A binder for this site on the Peptidase C39 domain-containing protein from Pseudomonadota faces a mixed chemical problem. Exposed nonpolar side chains lie beside charged arginines and the open edge of a strand. Covering nonpolar surface releases water, but any polar group buried along with it needs a new hydrogen-bond partner.

Target sequence: MDYLSRLSFGFNKKLPVILQTEVAECGLACLTSILSYYGFHTDLRTLRQKYTLSLKGANLADIMRFGNEMNLTPRALRLELDELSNLQLPCILHWNLNHFVVLCSISKDSIVIMDPAVGMRKIKMDEVSQKFTGIALELFPNTHFEEKKKQRKSKYYLY

Starting binder, an 85-residue minibinder: MRKVRAFILTEPEIAAVDAGDARIVRAVAEGFGITPYEAWSDLGPDAYDGVPYEDWAVQQRDRLRAAGRTSPRAGRAAERVERLL

Folding the sequences together gives this model.
Amino acid sequence: MDYLSRLSFGFNKKLPVILQTEVAECGLACLTSILSYYGFHTDLRTLRQKYTLSLKGANLADIMRFGNEMNLTPRALRLELDELSNLQLPCILHWNLNHFVVLCSISKDSIVIMDPAVGMRKIKMDEVSQKFTGIALELFPNTHFEEKKKQRKSKYYLY
Amino acid sequence: MRKVRAFILTEPEIAAVDAGDARIVRAVAEGFGITPYEAWSDLGPDAYDGVPYEDWAVQQRDRLRAAGRTSPRAGRAAERVERLL
Repeated sequence: MDYLSRLSFGFNKKLPVILQTEVAECGLACLTSILSYYGFHTDLRTLRQKYTLSLKGANLADIMRFGNEMNLTPRALRLELDELSNLQLPCILHWNLNHFVVLCSISKDSIVIMDPAVGMRKIKMDEVSQKFTGIALELFPNTHFEEKKKQRKSKYYLY
Repeated sequence: MRKVRAFILTEPEIAAVDAGDARIVRAVAEGFGITPYEAWSDLGPDAYDGVPYEDWAVQQRDRLRAAGRTSPRAGRAAERVERLL
């Protein structure tokens, strides 16, 4: 299987919903979701332990640095609204000036996002123009990207 | 004038995005009656190459003050930007 075939795995993959526990975690939650989408199955707690965040959380530069360390090549873009369909999905959108969400799909007059604050949302383009800042971050695996199986949670509350 | 097209951000442009104060950019957007997308893409710090964010913010306050002569909305936004500087 060649490198291009591994990149096309995206057609059969599922983007997990990763909910933040604090406002500062939105960027790291987006990264966690995209890592898991490409087959590096991890969770927000694990990444929080790996990456020390300021009180303001991960900014755009931080998410790019962390992605690169995890073998996701970052590409930060400024674009027009009618150029959203050109983005490699899933990607991160700079949202409402102080938040990050994952762009999952683009349809007729709407998009689907994974918002770490609330979960999956379908957003009409009128609202997109109110929230999207024109800044997107593509993250796609390089040749060193390695999959990691999901860590099965064997603990079960029986209490 | 030609619309901004998609292009890869340089390291200084990434830093400008991260230096931006969302409260100031929102105030600018509200004062000019435009969306945050328009404010960031057309008026944001990276649209004014070579201008530090702080100087950009002062420039937007001054533009809003000038517009405030005929727009109370712009005048109020200038005051909000001033308080956030």

All structures and binding effects described here come from computation, and none is measured. The binder lays a loop along the target strand around A76 to R78 and meets the neighboring surface with three helices. Each step mutates the template, meaning the best design so far, and is compared with it.

## Step 1: D18H

With D18H, predicted affinity falls sharply. In binder helix 1, D18 rests against target N59 and L60 and hydrogen-bonds to the backbone of L60 and A61. Aspartate suits the exposed amides at the start of a helix, and a histidine ring probably fits them poorly, although the mutant yields no reliable complex to inspect.

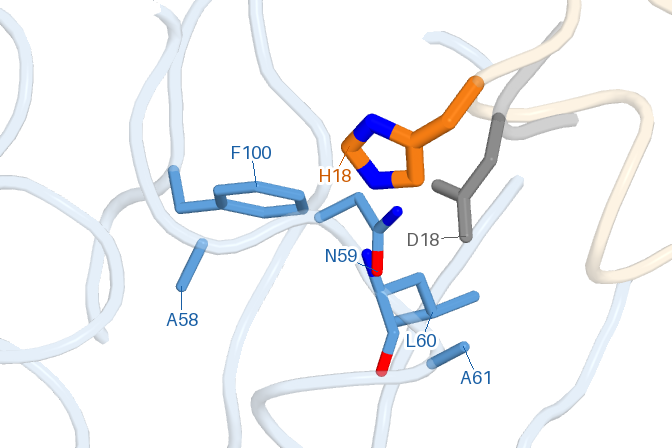
D18H near target N59, L60 and A61, with the old side chain gray, the new one orange and target residues blue. Each close-up shows one of several predicted models, with close polar atoms joined by dashes; some don't hold up in repeat predictions, and the text doesn't count them.

## Step 2: L9F

L9F is strongly disfavored by the calculation. Binder loop residue L9 pairs its backbone with target A76 and nestles against A76, L77, R78 and I135. The mutant cannot be placed with confidence; a rigid ring may be hard to accommodate so near the paired backbones.

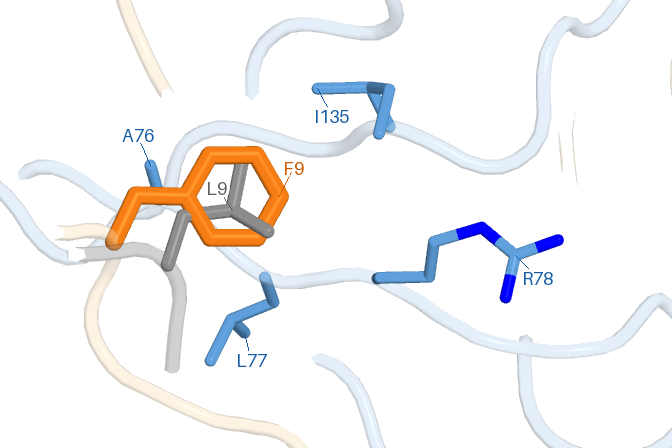
L9F beside target A76, L77, R78 and I135.

## Step 3: D18Y

D18Y scores far below the template, and its binding geometry is uncertain. Tyrosine can form hydrogen bonds, but its hydroxyl sits beyond a large ring, probably too far out to replace aspartate at the backbone of target L60 and A61.

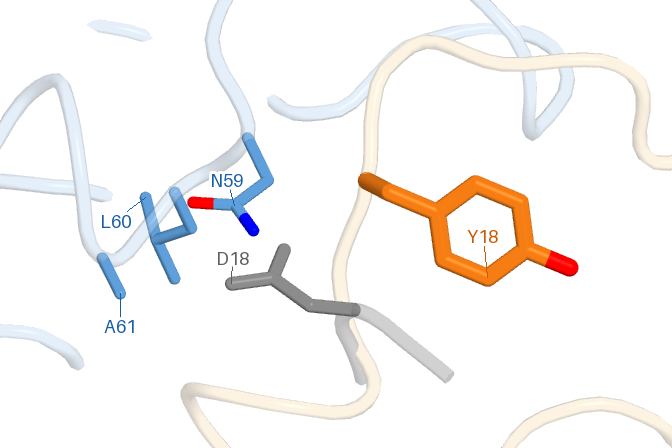
D18Y next to target N59, L60 and A61.

## Step 4: A22N

Predicted affinity falls steeply with A22N. The alanine methyl in binder helix 2 lies against target L97 and N98. No dependable model of the mutant emerges, but asparagine plausibly brings too much bulk, and an amide that is costly to bury.

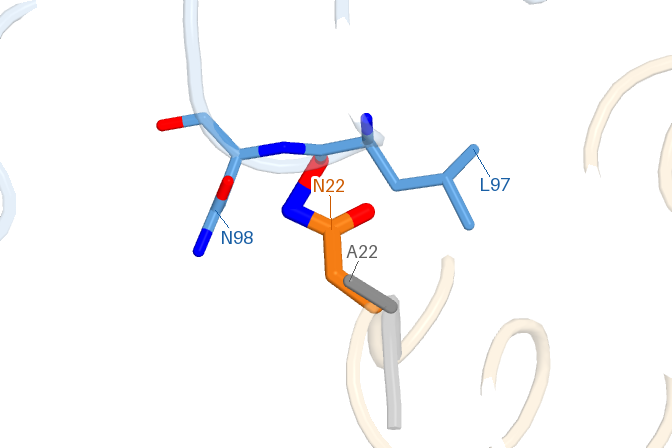
A22N with target L97 and N98.

## Step 5: I8E

I8E scores about level with the template and is not kept. In the binder loop, isoleucine touches target R75 and L77. Glutamate stays against R75 and forms a salt bridge with it but leaves L77, so the gain and loss may cancel.

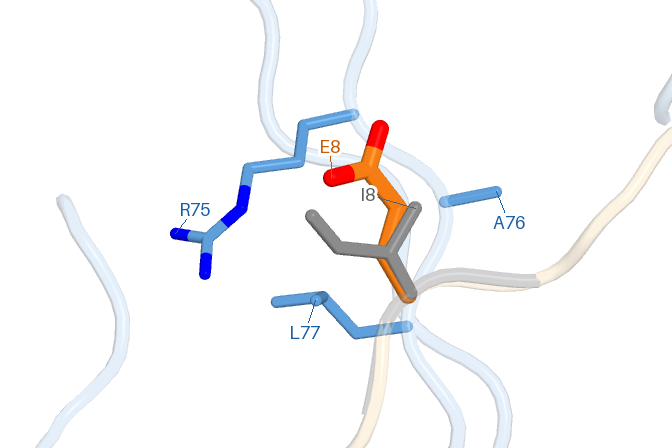
I8E alongside target R75, A76 and L77.

## Step 6: P45D

P45D is strongly favored by the calculation and enters the template. Proline in binder helix 3 has no lasting target contact, whereas aspartate forms a salt bridge with target R78. Hydrogen bonds also appear from binder S41 to R78 and from the binder G20 backbone to target N98. Either the new charge or relief from proline's backbone constraints could explain the gain.

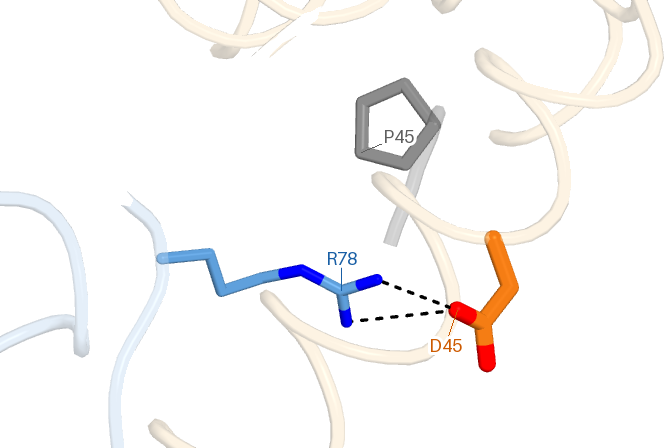
P45D near target R78, with the old binder laid onto the new pose.

## Step 7: D18S

D18S leaves predicted affinity about unchanged, and the template keeps aspartate. Serine still touches target N59 and hydrogen-bonds to the A61 backbone, though both it and binder I14 lose contact with target L60. Since the rings fare so much worse, a short hydrogen-bonding side chain seems to matter more than charge.

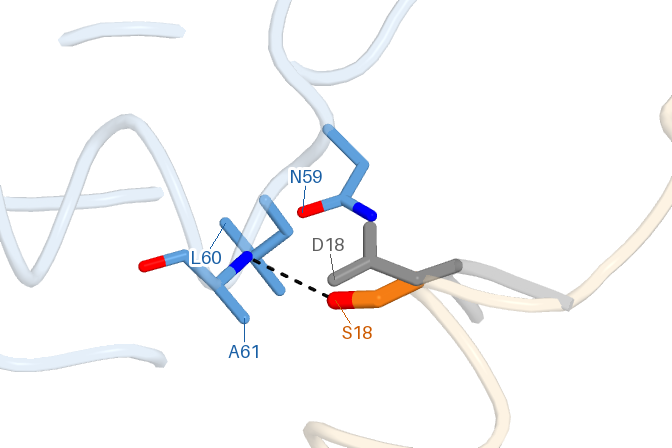
D18S beside target N59, L60 and A61.

## Step 8: Y37N

Y37N scores above the template and is carried forward. In binder helix 3, tyrosine contacts target E80 and G134 and hydrogen-bonds to E80. Asparagine instead bonds to the backbone of target L79 and T133, while binder W40 gains contact with target I135. The smaller residue may let the helix settle better, despite lost loop contacts with target E80 and E83.

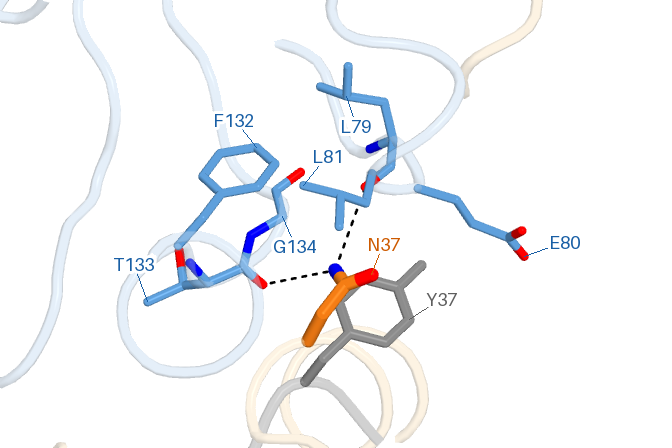
Y37N among target L79, E80, T133 and G134.

## Step 9: A22L

The calculation heavily disfavors A22L. Where alanine meets target L97, leucine lies against T133 and I135. Binder N37 loses its hold on target T133, and binder W40 leaves target H94. Polar and nonpolar replacements both fare badly, which suggests that size is the constraint.

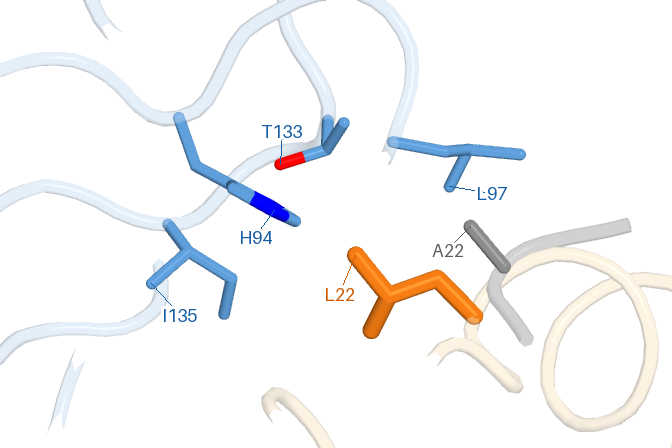
A22L near target H94, L97, T133 and I135, with the old binder superimposed on the new pose.

## Step 10: G44I

G44I makes little difference to predicted affinity and is set aside. Glycine in binder helix 3 only grazes target R78, while isoleucine reaches both R78 and I135. Losses elsewhere, including the salt bridge from binder E13 to target R78, may offset the added packing.

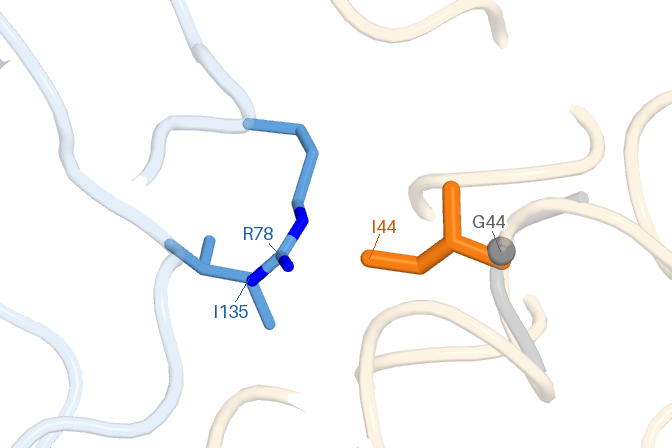
G44I with target R78 and I135.

## Step 11: D18G and D42A

Together, D18G and D42A score far below the template, leaving no trustworthy bound structure. Glycine removes the side chain that bonds to the backbone of target L60 and A61, whereas D42 in binder helix 3 has no persistent target contact. D18G is the likelier cause, but the pair does not isolate it.

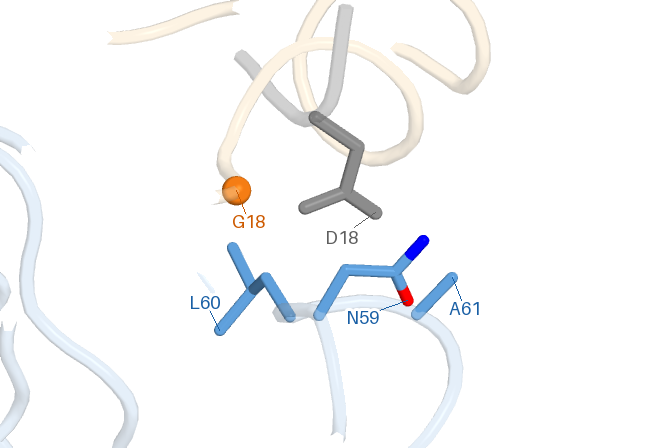
D18G near target N59, L60 and A61.

## Step 12: K3N

The calculation is indifferent to K3N, so the template stands. Neither lysine nor asparagine at this binder loop position steadily engages the target, which is consistent with a position that contributes little.

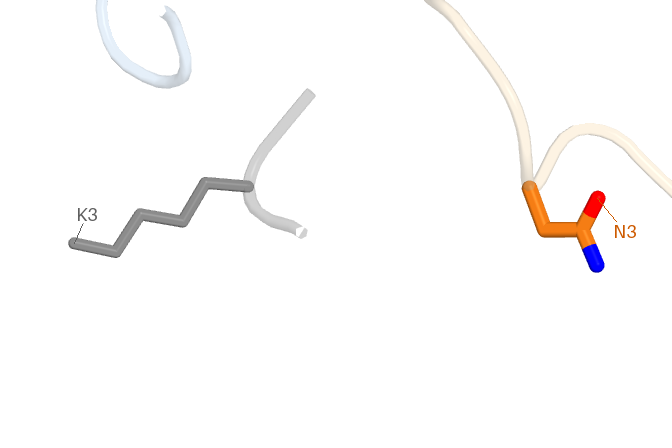
K3N, with the old binder laid onto the new pose and no target residue close enough to draw.

## Step 13: R26S and W40S

Predicted affinity falls greatly when R26S and W40S are combined. R26 in binder helix 2 leans on target L97 and bonds to the Q130 backbone, while W40 in binder helix 3 covers target H94, T133 and I135. Serines are probably too short for these roles, but the mutant's placement is unresolved and neither mutation can be blamed alone.

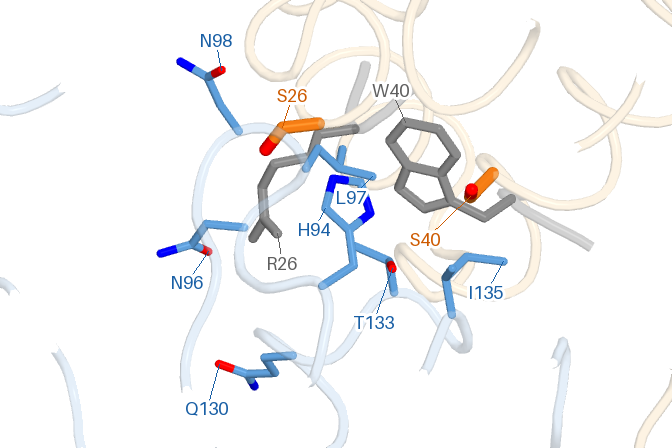
W40S and R26S among target H94, L97, Q130, T133 and I135.

## Step 14: W40F and G44I

With W40F and G44I, predicted affinity rises, and both join the template. Phenylalanine retains tryptophan's contacts with target H94, T133 and I135 and adds L97, while binder I44 lies against target R78. Binder L9, V17 and V25 gain contacts with target I135, H94 and L97, respectively, although some polar contacts are lost.

Because G44I alone is neutral on the same template, the gain points to W40F, by itself or in cooperation with I44. The smaller ring may let its nonpolar neighbors close in.

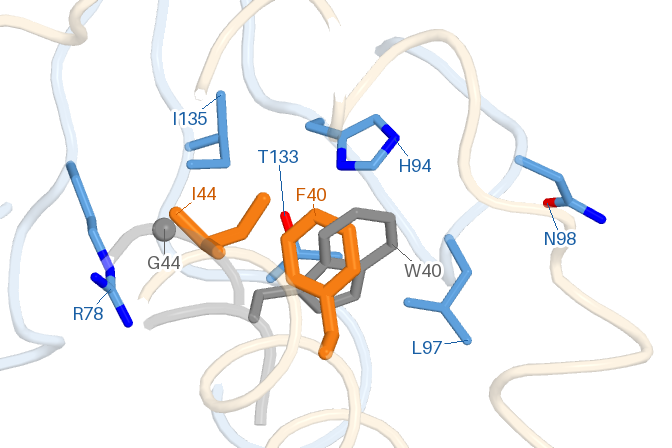
W40F and G44I with target R78, H94, L97, T133 and I135.

## Step 15: A6F and L9F

A6F with L9F scores below the template. In the binder loop, A6 rests on target L77, but F6 only brushes L77 and N86. Binder F9 keeps leucine's neighbors yet loses the backbone bond to target A76, and the backbone bond between binder F7 and target R78 also disappears. Disrupted strand pairing would fit step 2 as well, though A6F's share is unknown.

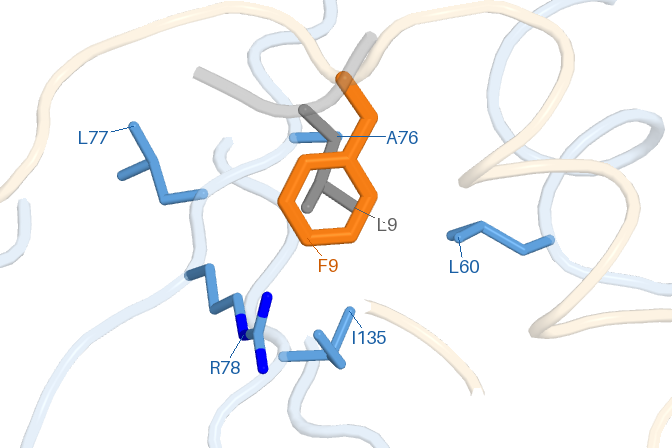
L9F against target A76, L77, R78 and I135.

## Step 16: I8L and N37L

The pair I8L and N37L roughly ties with the template and is not adopted. Binder L8 keeps the contact with target R75 and adds L77. Binder L37 trades hydrogen bonds to the backbone of target S129, Q130 and F132 for packing against Q130 and T133. The benefit in step 8 may therefore owe more to removing tyrosine than to particular hydrogen bonds.

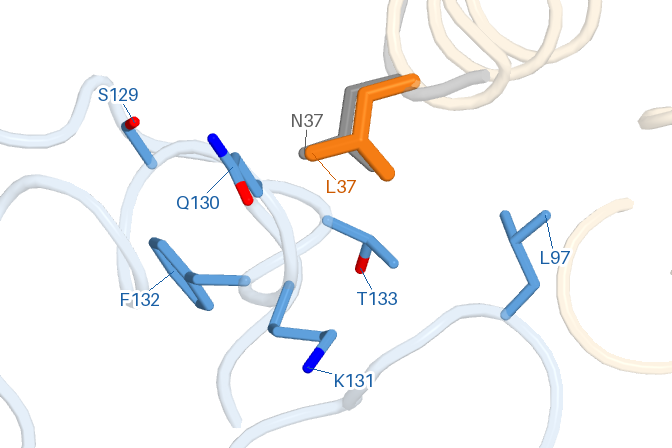
N37L near target S129, Q130, F132 and T133.

## Step 17: D45A

Predicted affinity holds about steady with D45A, and the template retains aspartate. Alanine gives up the salt bridge to target R78 and makes no stable contact in its place. This suggests that the large gain in step 6 comes mainly from removing proline, although the surrounding helix has changed since then.

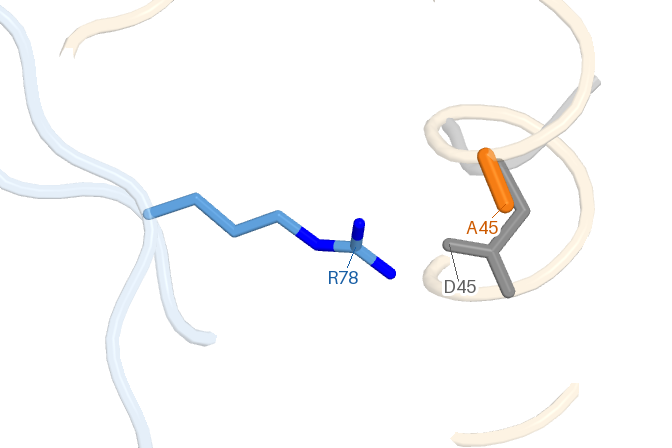
D45A beside target R78.

## What the target wants

The best design overall comes from step 14. It carries Y37N, W40F, G44I and P45D, scores far above the start, and has a confidently predicted interface.

Final sequence: MRKVRAFILTEPEIAAVDAGDARIVRAVAEGFGITPNEAFSDLIDDAYDGVPYEDWAVQQRDRLRAAGRTSPRAGRAAERVERLL

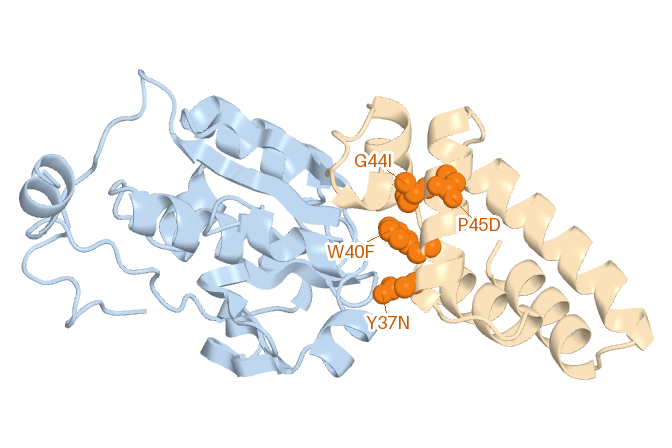
The whole final complex, with the target pale blue, the binder pale orange and side chains that differ from the start as orange spheres.

The predictions favor a binder loop that pairs its backbone with target A76 and R78, with leucine rather than phenylalanine at binder position 9. Binder position 18 is best served by a short hydrogen-bonding residue, aspartate or serine, facing the backbone around target A61. Position 22, against target L97, favors the small alanine.

In binder helix 3, the calculation prefers phenylalanine at 40, tested alongside I44, over the patch formed by target H94, L97, T133 and I135. It also favors a residue smaller than tyrosine at binder position 37, and aspartate or alanine at 45. Binder positions 3, 8 and 44 tolerate the alternatives tried. The predictions argue against rings at 9 or 18, added bulk at 22, proline at 45, and the paired truncations of 18 with 42 or 26 with 40.